The target is a bacterial acylphosphatase: MLRVRFRVTGRVQGVGFRWWAEAQAQALGLAGFVRNDADGAVSGIAEGDAVALETFRGRLAEGPASARVADVGWDMDAGPGTAAESLPFPFTIQR

The starting minibinder is: SEEIEEMVQEQLQIVAENLGVTEEDYEALFSEGVKFAEEQLASGKAKSEQDLINQLNDFLFEEARKKAAARAAQ

Folding the sequences together gives this model.
């Protein structure tokens, strides 16, 4: 089980990105969440096996048809067992 | 207004690309979306055009998901 913080920039809000990402992550069996950031980005945390996470990373870089992805930040330094991080399963959208 | 209706139509197309939406649900969602958008503008809860679009996107997706769930439960 690996945990990743991700942050997607570009034209990614108001284009169905979060709902598309939720569907992608759930199909890959990932836990976590995705949300809109106040600065226009879409970010969240994903948790699962390494292959599923790498597949998800590739899907985020592409995005749904209405989106224009400029960058995918991908930070795998979140260690196991941080007490503050209870992740939803299945993967969900947060407001 | 025509601008609000166009905005709702565009957001509903995005919803339909992501969820199965029946003809009847589409018509209901359009009407509900216009009402929602007008309410956000009148109340001052929409801070910009982009903020209104984001709020409308959230509203329409959530309502479409509720309608799909209600249909599946029957």
């Amino acid at each position: 089980m690996l945990r990743v913080r991700f942050r997607v920039t570009g034209r990614v809000q108001g284009v169905g990105f979060r709902w598309w990402a939720e569907a992608q992550a759930q199909a890959l069996g990932l836990a976590g969440f995705v949300r809109n950031d106040a600065d226009g980005a879409v970010s969240g945390i994903a948790e699962g096996d390494a292959v599923a996470l790498e597949t998800f990373r590739g899907r985020l870089a592409e995005g749904p048809a209405s989106a224009r992805v400029a960058d995918v930040g991908w930070d795998m330094d979140a260690g196991p067992g941080t007490a503050a991080e209870s992740l939803p399963f299945p993967f969900t959208i947060q407001r | 207004s025509e601008e609000i209706e166009e905005m709702v139509q565009e957001q509903l197309q995005i919803v339909a690309e992501n969820l199965g939406v029946t003809e009847e649900d589409y018509e209901a969602l359009f009407s509900e979306g216009v009402k929602f958008a007008e309410e956000q503008l009148a109340s001052g809860k929409a801070k910009s055009e982009q903020d209104l679009i984001n709020q409308l996107n959230d509203f329409l997706f959530e309502e479409a998901r509720k309608k799909a769930a209600a249909r599946a439960a029957q």

All structures and binding effects described here are computed predictions, not laboratory measurements.

## Candidate 1

How does binding change with Q to H at binder position 11 and N to S at position 54?

Predicted binding erodes. In the parent sequence, Q11 (helix 1) and N54 (helix 3) hydrogen-bond to the backbone of target loop residue G14, and N54 also bonds to target Q13. The candidate has no reliable placement, perhaps because the replacements cannot reproduce that geometry.

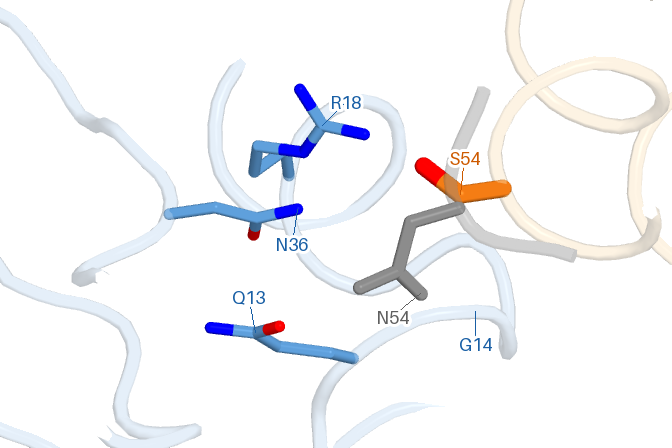
N to S at position 54 (old side chain gray, new orange), with target Q13, G14, R18 and N36 in blue. Throughout, dashed lines are the polar contacts of just the one model drawn; the discussion ignores those that don't recur across predictions.

## Candidate 2

Does Q to S at position 11, with D to Q at position 58, outperform the parent sequence?

No, it is predicted to underperform, and its placement is uncertain. Serine shortens the reach toward target G14, while neutral glutamine cannot replace the salt bridges from D58, on helix 3, to target R18 and R95.

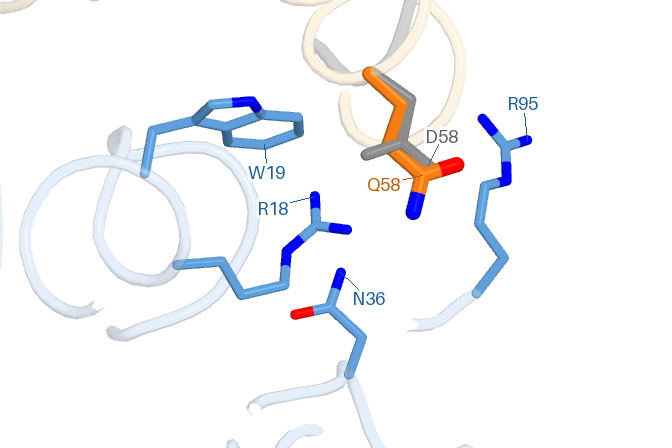
D to Q at position 58, overlaid on the parent pose near target R18, W19 and R95.

## Candidate 3

What happens with Q to D at position 11 and D to M at position 58?

Modelled binding deteriorates, with no dependable pose. Aspartate lacks glutamine's hydrogen-bond donor for target G14, and methionine offers the target's arginines no countercharge. Either could matter.

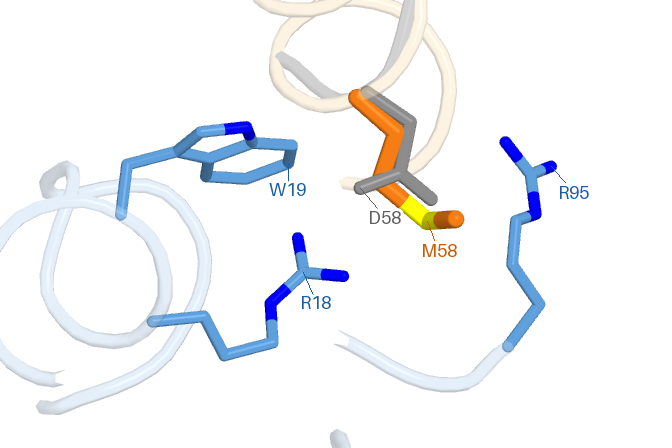
D to M at position 58, overlaid on the parent pose near target R18, W19 and R95.

## Candidate 4

Which way, if any, do I to M at position 14 and R to Y at position 65 move binding?

Predicted binding stays about level, so the parent sequence is kept. M14 only grazes target G14, whereas I14 rested against target V15. Y65 trades a salt bridge with target E22 for contact with W20, while still touching W19.

The binder shifts: its N18 bonds to target S66 and its F61 meets V15, but Q11 loses target G14, N54 loses Q13, and D58 stops nestling against R95. Gains and losses appear to cancel.

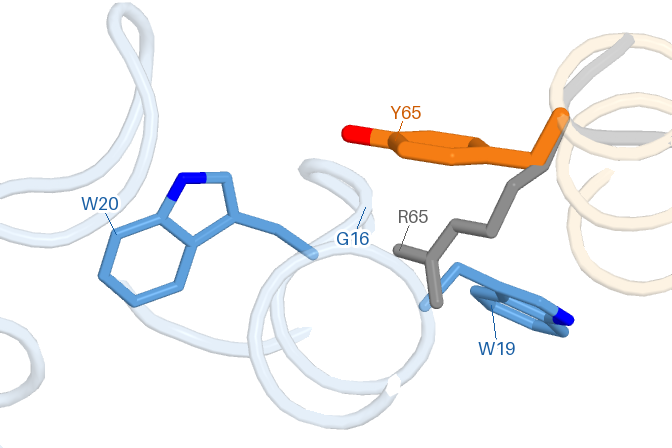
R to Y at position 65, with the old binder overlaid on the new pose, near target G16, W19 and W20.

## Candidate 5

Do N to R at position 54 and R to K at position 65 raise binding?

They don't; predicted binding falls and the pose is unresolved. Arginine may be too long for N54's bonds to target Q13 and G14, while lysine keeps the charge that paired with target E22 but changes its reach.

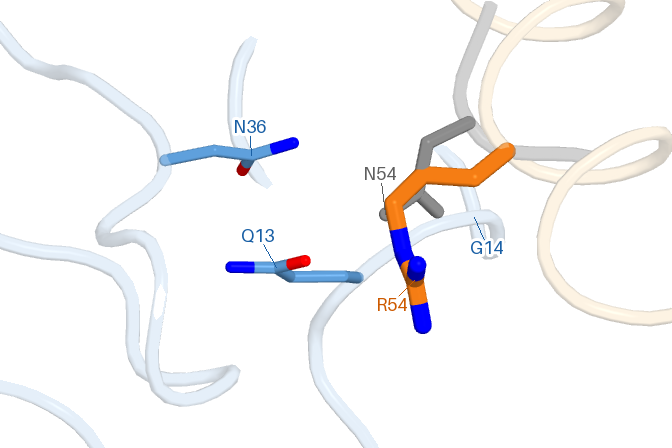
N to R at position 54, near target Q13, G14 and N36.

## Candidate 6

Would N to Q at position 18, with D to T at position 58, be a gain or a loss?

A predicted loss, without a trustworthy pose. Binder N18, on helix 1, only brushes target G16 and W20, so removing D58's charge beside target R18 and R95 seems the likelier cause.

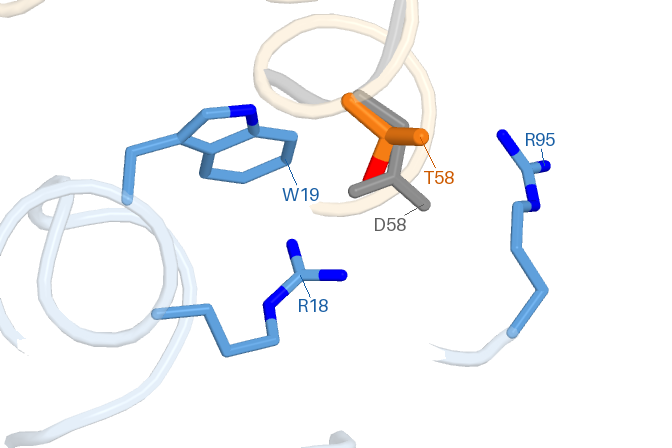
D to T at position 58, overlaid on the parent pose near target R18, W19 and R95.

## Candidate 7

How do N to G at position 18 and N to H at position 54 change binding?

They weaken it in the model, leaving the placement uncertain. Glycine may loosen helix 1, and histidine's ring may fit poorly where N54 bonded to target Q13 and G14.

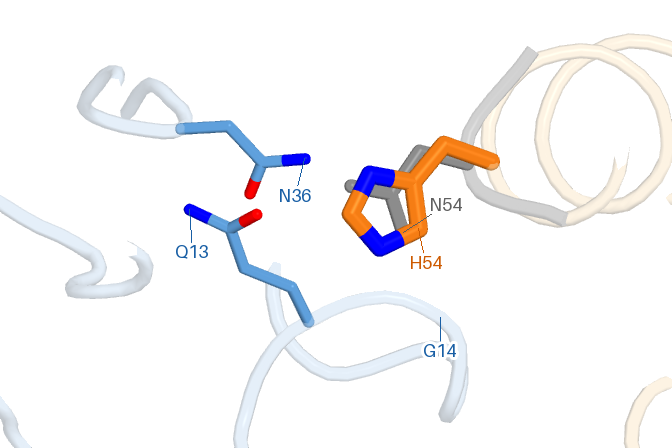
N to H at position 54, near target Q13, G14 and N36.

## Candidate 8

Does N to Q at position 18, with K to R at position 66, beat the parent sequence?

Yes, it is predicted to bind better and becomes the parent sequence. The longer Q18 lies against target G16 and hydrogen-bonds to its backbone. Binder position 66 has no lasting target contact before or after, so Q18 is the plausible contributor, though it is not tested alone.

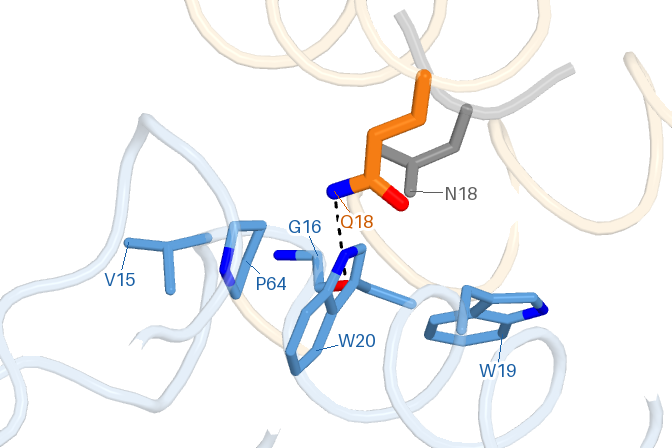
N to Q at position 18, near target V15, G16, W19, W20 and P64.

## Candidate 9

What follows from I to T at position 14 and N to D at position 54?

Predicted binding deteriorates sharply, with no reliable pose. Threonine offers less nonpolar surface where I14 touched target V15 and S66. Aspartate matches N54's shape but cannot donate hydrogen bonds to the target loop.

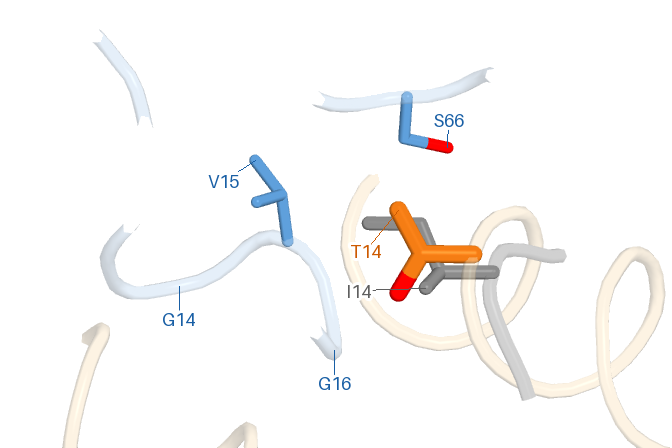
I to T at position 14, near target G14, V15, G16 and S66.

## Candidate 10

In what direction do N to K at position 54 and F to M at position 61 move binding?

Steeply downward in the prediction, with the placement unresolved. F61, on helix 3, lay against target G16 and W19. Flexible methionine may replace that flat ring poorly, and lysine may overshoot N54's partners.

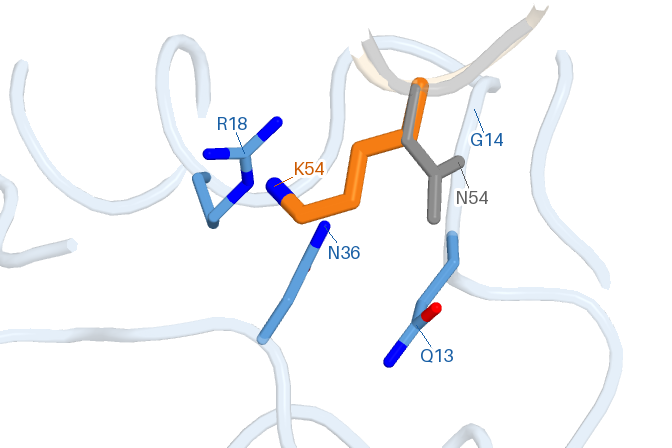
N to K at position 54, overlaid on the parent pose near target Q13, G14, R18 and N36.

## Candidate 11

Do N to H at position 54 and F to L at position 61 raise binding?

No, modelled binding drops heavily, and no convincing pose emerges. Leucine remains hydrophobic but offers target W19 no aromatic face, while histidine may disturb the bonds to target Q13 and G14.

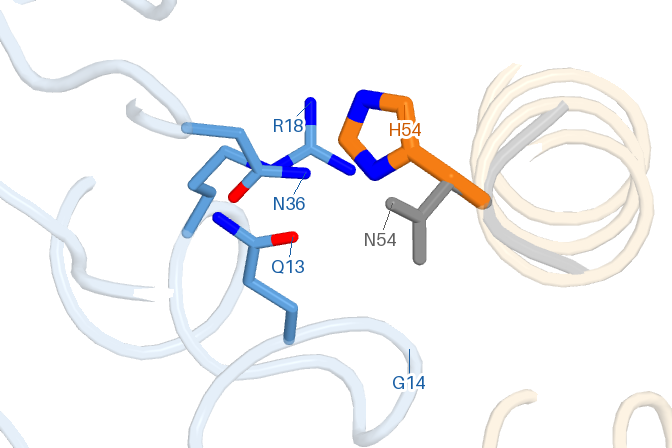
N to H at position 54, overlaid on the parent pose near target Q13, G14, R18 and N36.

## Candidate 12

Are N to E at position 57 and R to M at position 65 a gain or a loss?

A large predicted gain, and both are carried forward. On helix 3, N57 touched target G14 and hydrogen-bonded to R18. E57 keeps the G14 contact, forms a salt bridge with R18, touches W19 and bonds to the V15 and G16 backbone. A carboxylate suits backbone NH groups beside an arginine.

M65 exchanges the salt bridge to target E22 for nonpolar contact with W19, while binder Q18 stops resting against target G16. The substitutions' individual shares are unknown.

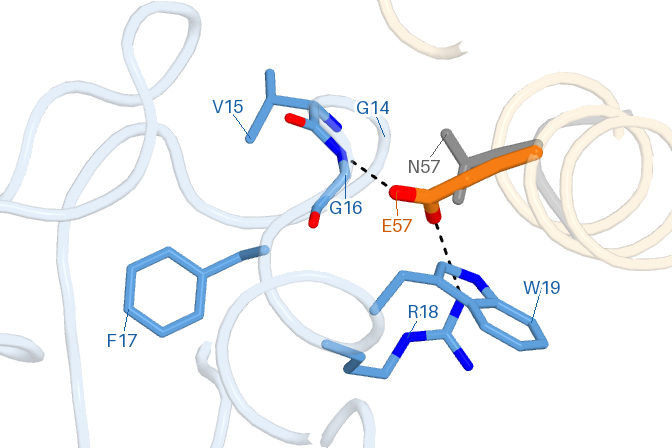
N to E at position 57, near target G14, V15, G16, R18 and W19.

## Candidate 13

How do N to G at position 54 and E to D at position 62 affect binding?

Predicted binding erodes severely. D62 preserves E62's contact with target W19 and salt bridge to R95, but G54 loses the bonds to target Q13 and G14, making it the likelier cause.

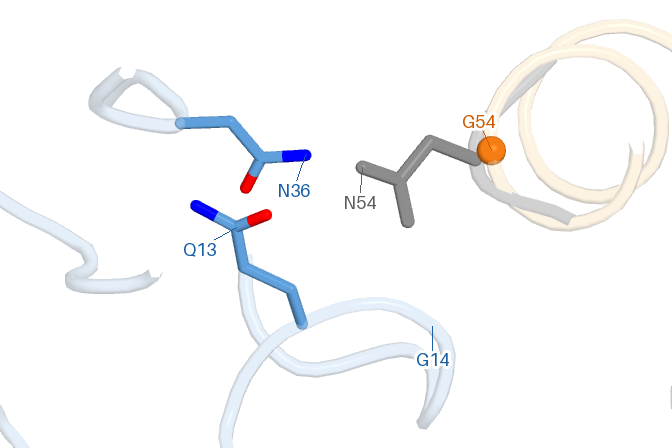
N to G at position 54, near target Q13, G14 and N36.

## Candidate 14

Does L to R at position 19, with T to P at position 22, outperform the parent sequence?

It does in the model, and both substitutions are kept. Binder L19, on helix 1, had no persistent target contact, whereas the long, polar R19 hydrogen-bonds to the backbone of target W19. Position 22 makes no stable contact either way, although proline might stiffen its loop.

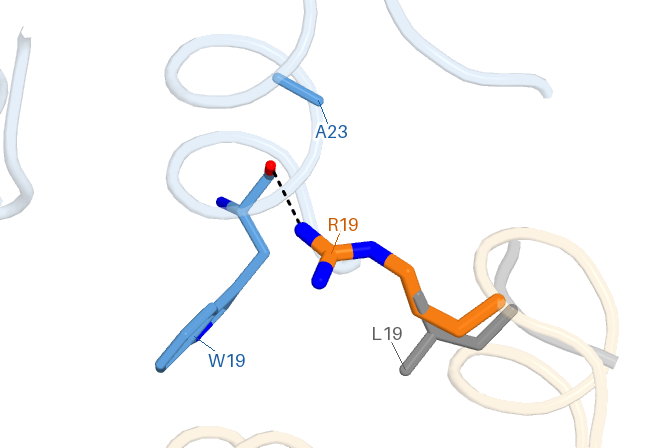
L to R at position 19, near target W19 and A23.

## Candidate 15

What happens with E to D at position 17 and F to L at position 61?

Computed binding deteriorates greatly, and the pose is doubtful. Aspartate may fall short of target S66, which E17 hydrogen-bonded from helix 1, and leucine removes the ring against target G16 and W19.

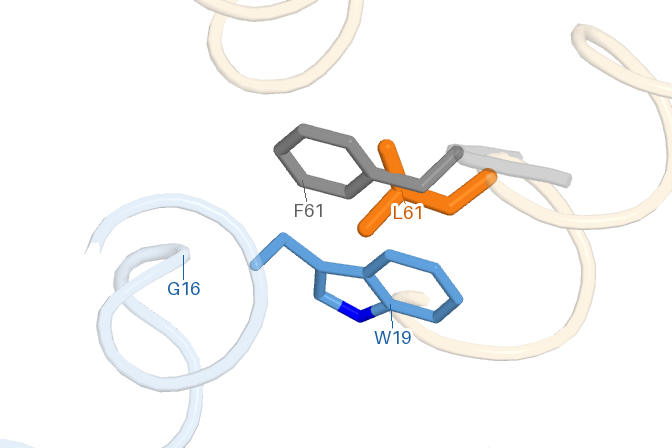
F to L at position 61, near target G16 and W19.

## Candidate 16

Which way do E to D at position 17 and D to E at position 58 move binding?

Downward, by prediction. D17 loses target S66. E58 keeps contact with target W19 and the R95 salt bridge, but loses the R18 bridge and a hydrogen bond to W19. Although binder E57 regains a bond to target V15's backbone, length seems to matter alongside charge.

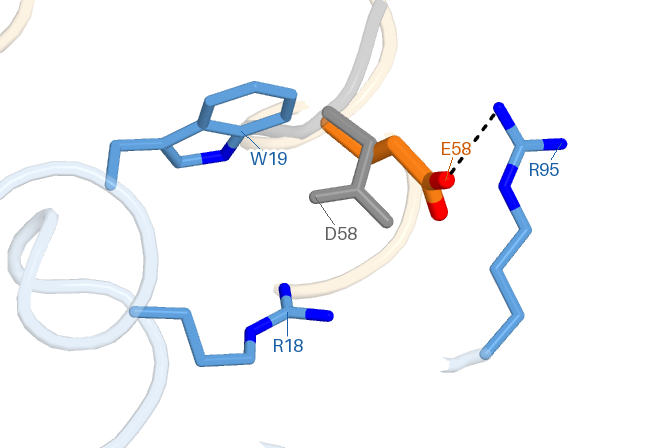
D to E at position 58, near target R18, W19 and R95.

## Candidate 17

Do Q to R at position 11 and N to K at position 54 raise binding?

No, predicted binding falls steeply, with no dependable placement. Long, positive side chains replace the amides holding target G14, and may crowd the loop or be repelled by target R18.

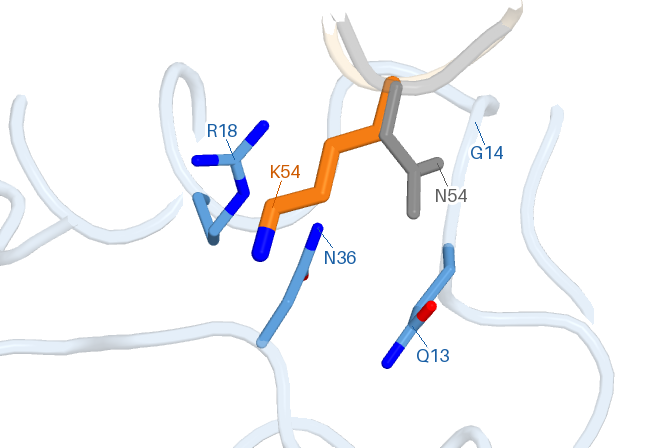
N to K at position 54, overlaid on the parent pose near target Q13, G14, R18 and N36.

## What the predictions favor

Candidate 14 is the best overall, with a confidently modelled interface and far better predicted binding than the start: SEEIEEMVQEQLQIVAEQRGVPEEDYEALFSEGVKFAEEQLASGKAKSEQDLINQLEDFLFEEAMRKAAARAAQ

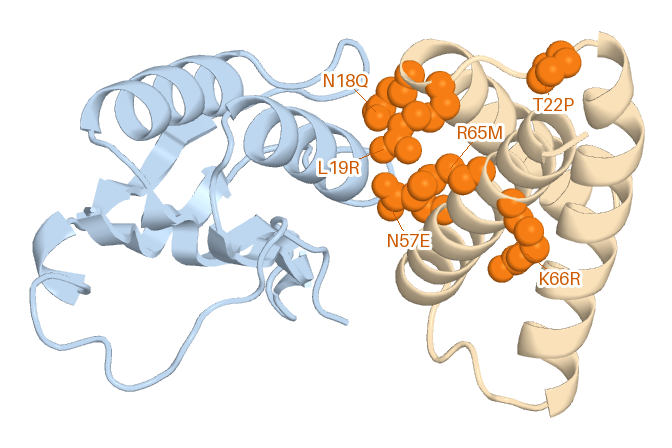
The final complex, with the target pale blue, the binder pale orange and substituted side chains as orange spheres.

The predictions favor hydrogen bonds to the target's Q13–G16 loop, from binder amides Q11, Q18 and N54 and from the carboxylate of E57. Acidic E57, D58 and E62 complement target R18 and R95. Aromatic F61 and nonpolar M65 cover target W19, whose backbone binder R19 reaches. Binder I14 supplies nonpolar contact with target V15, and E17 has the length to reach S66.

Every candidate replacing binder Q11, E17, N54, D58 or F61 is predicted to bind worse, although each carries a second substitution. The models therefore argue against disturbing the amides at 11 and 54, shortening the acid at 17, neutralizing or lengthening the one at 58, or removing the ring at 61.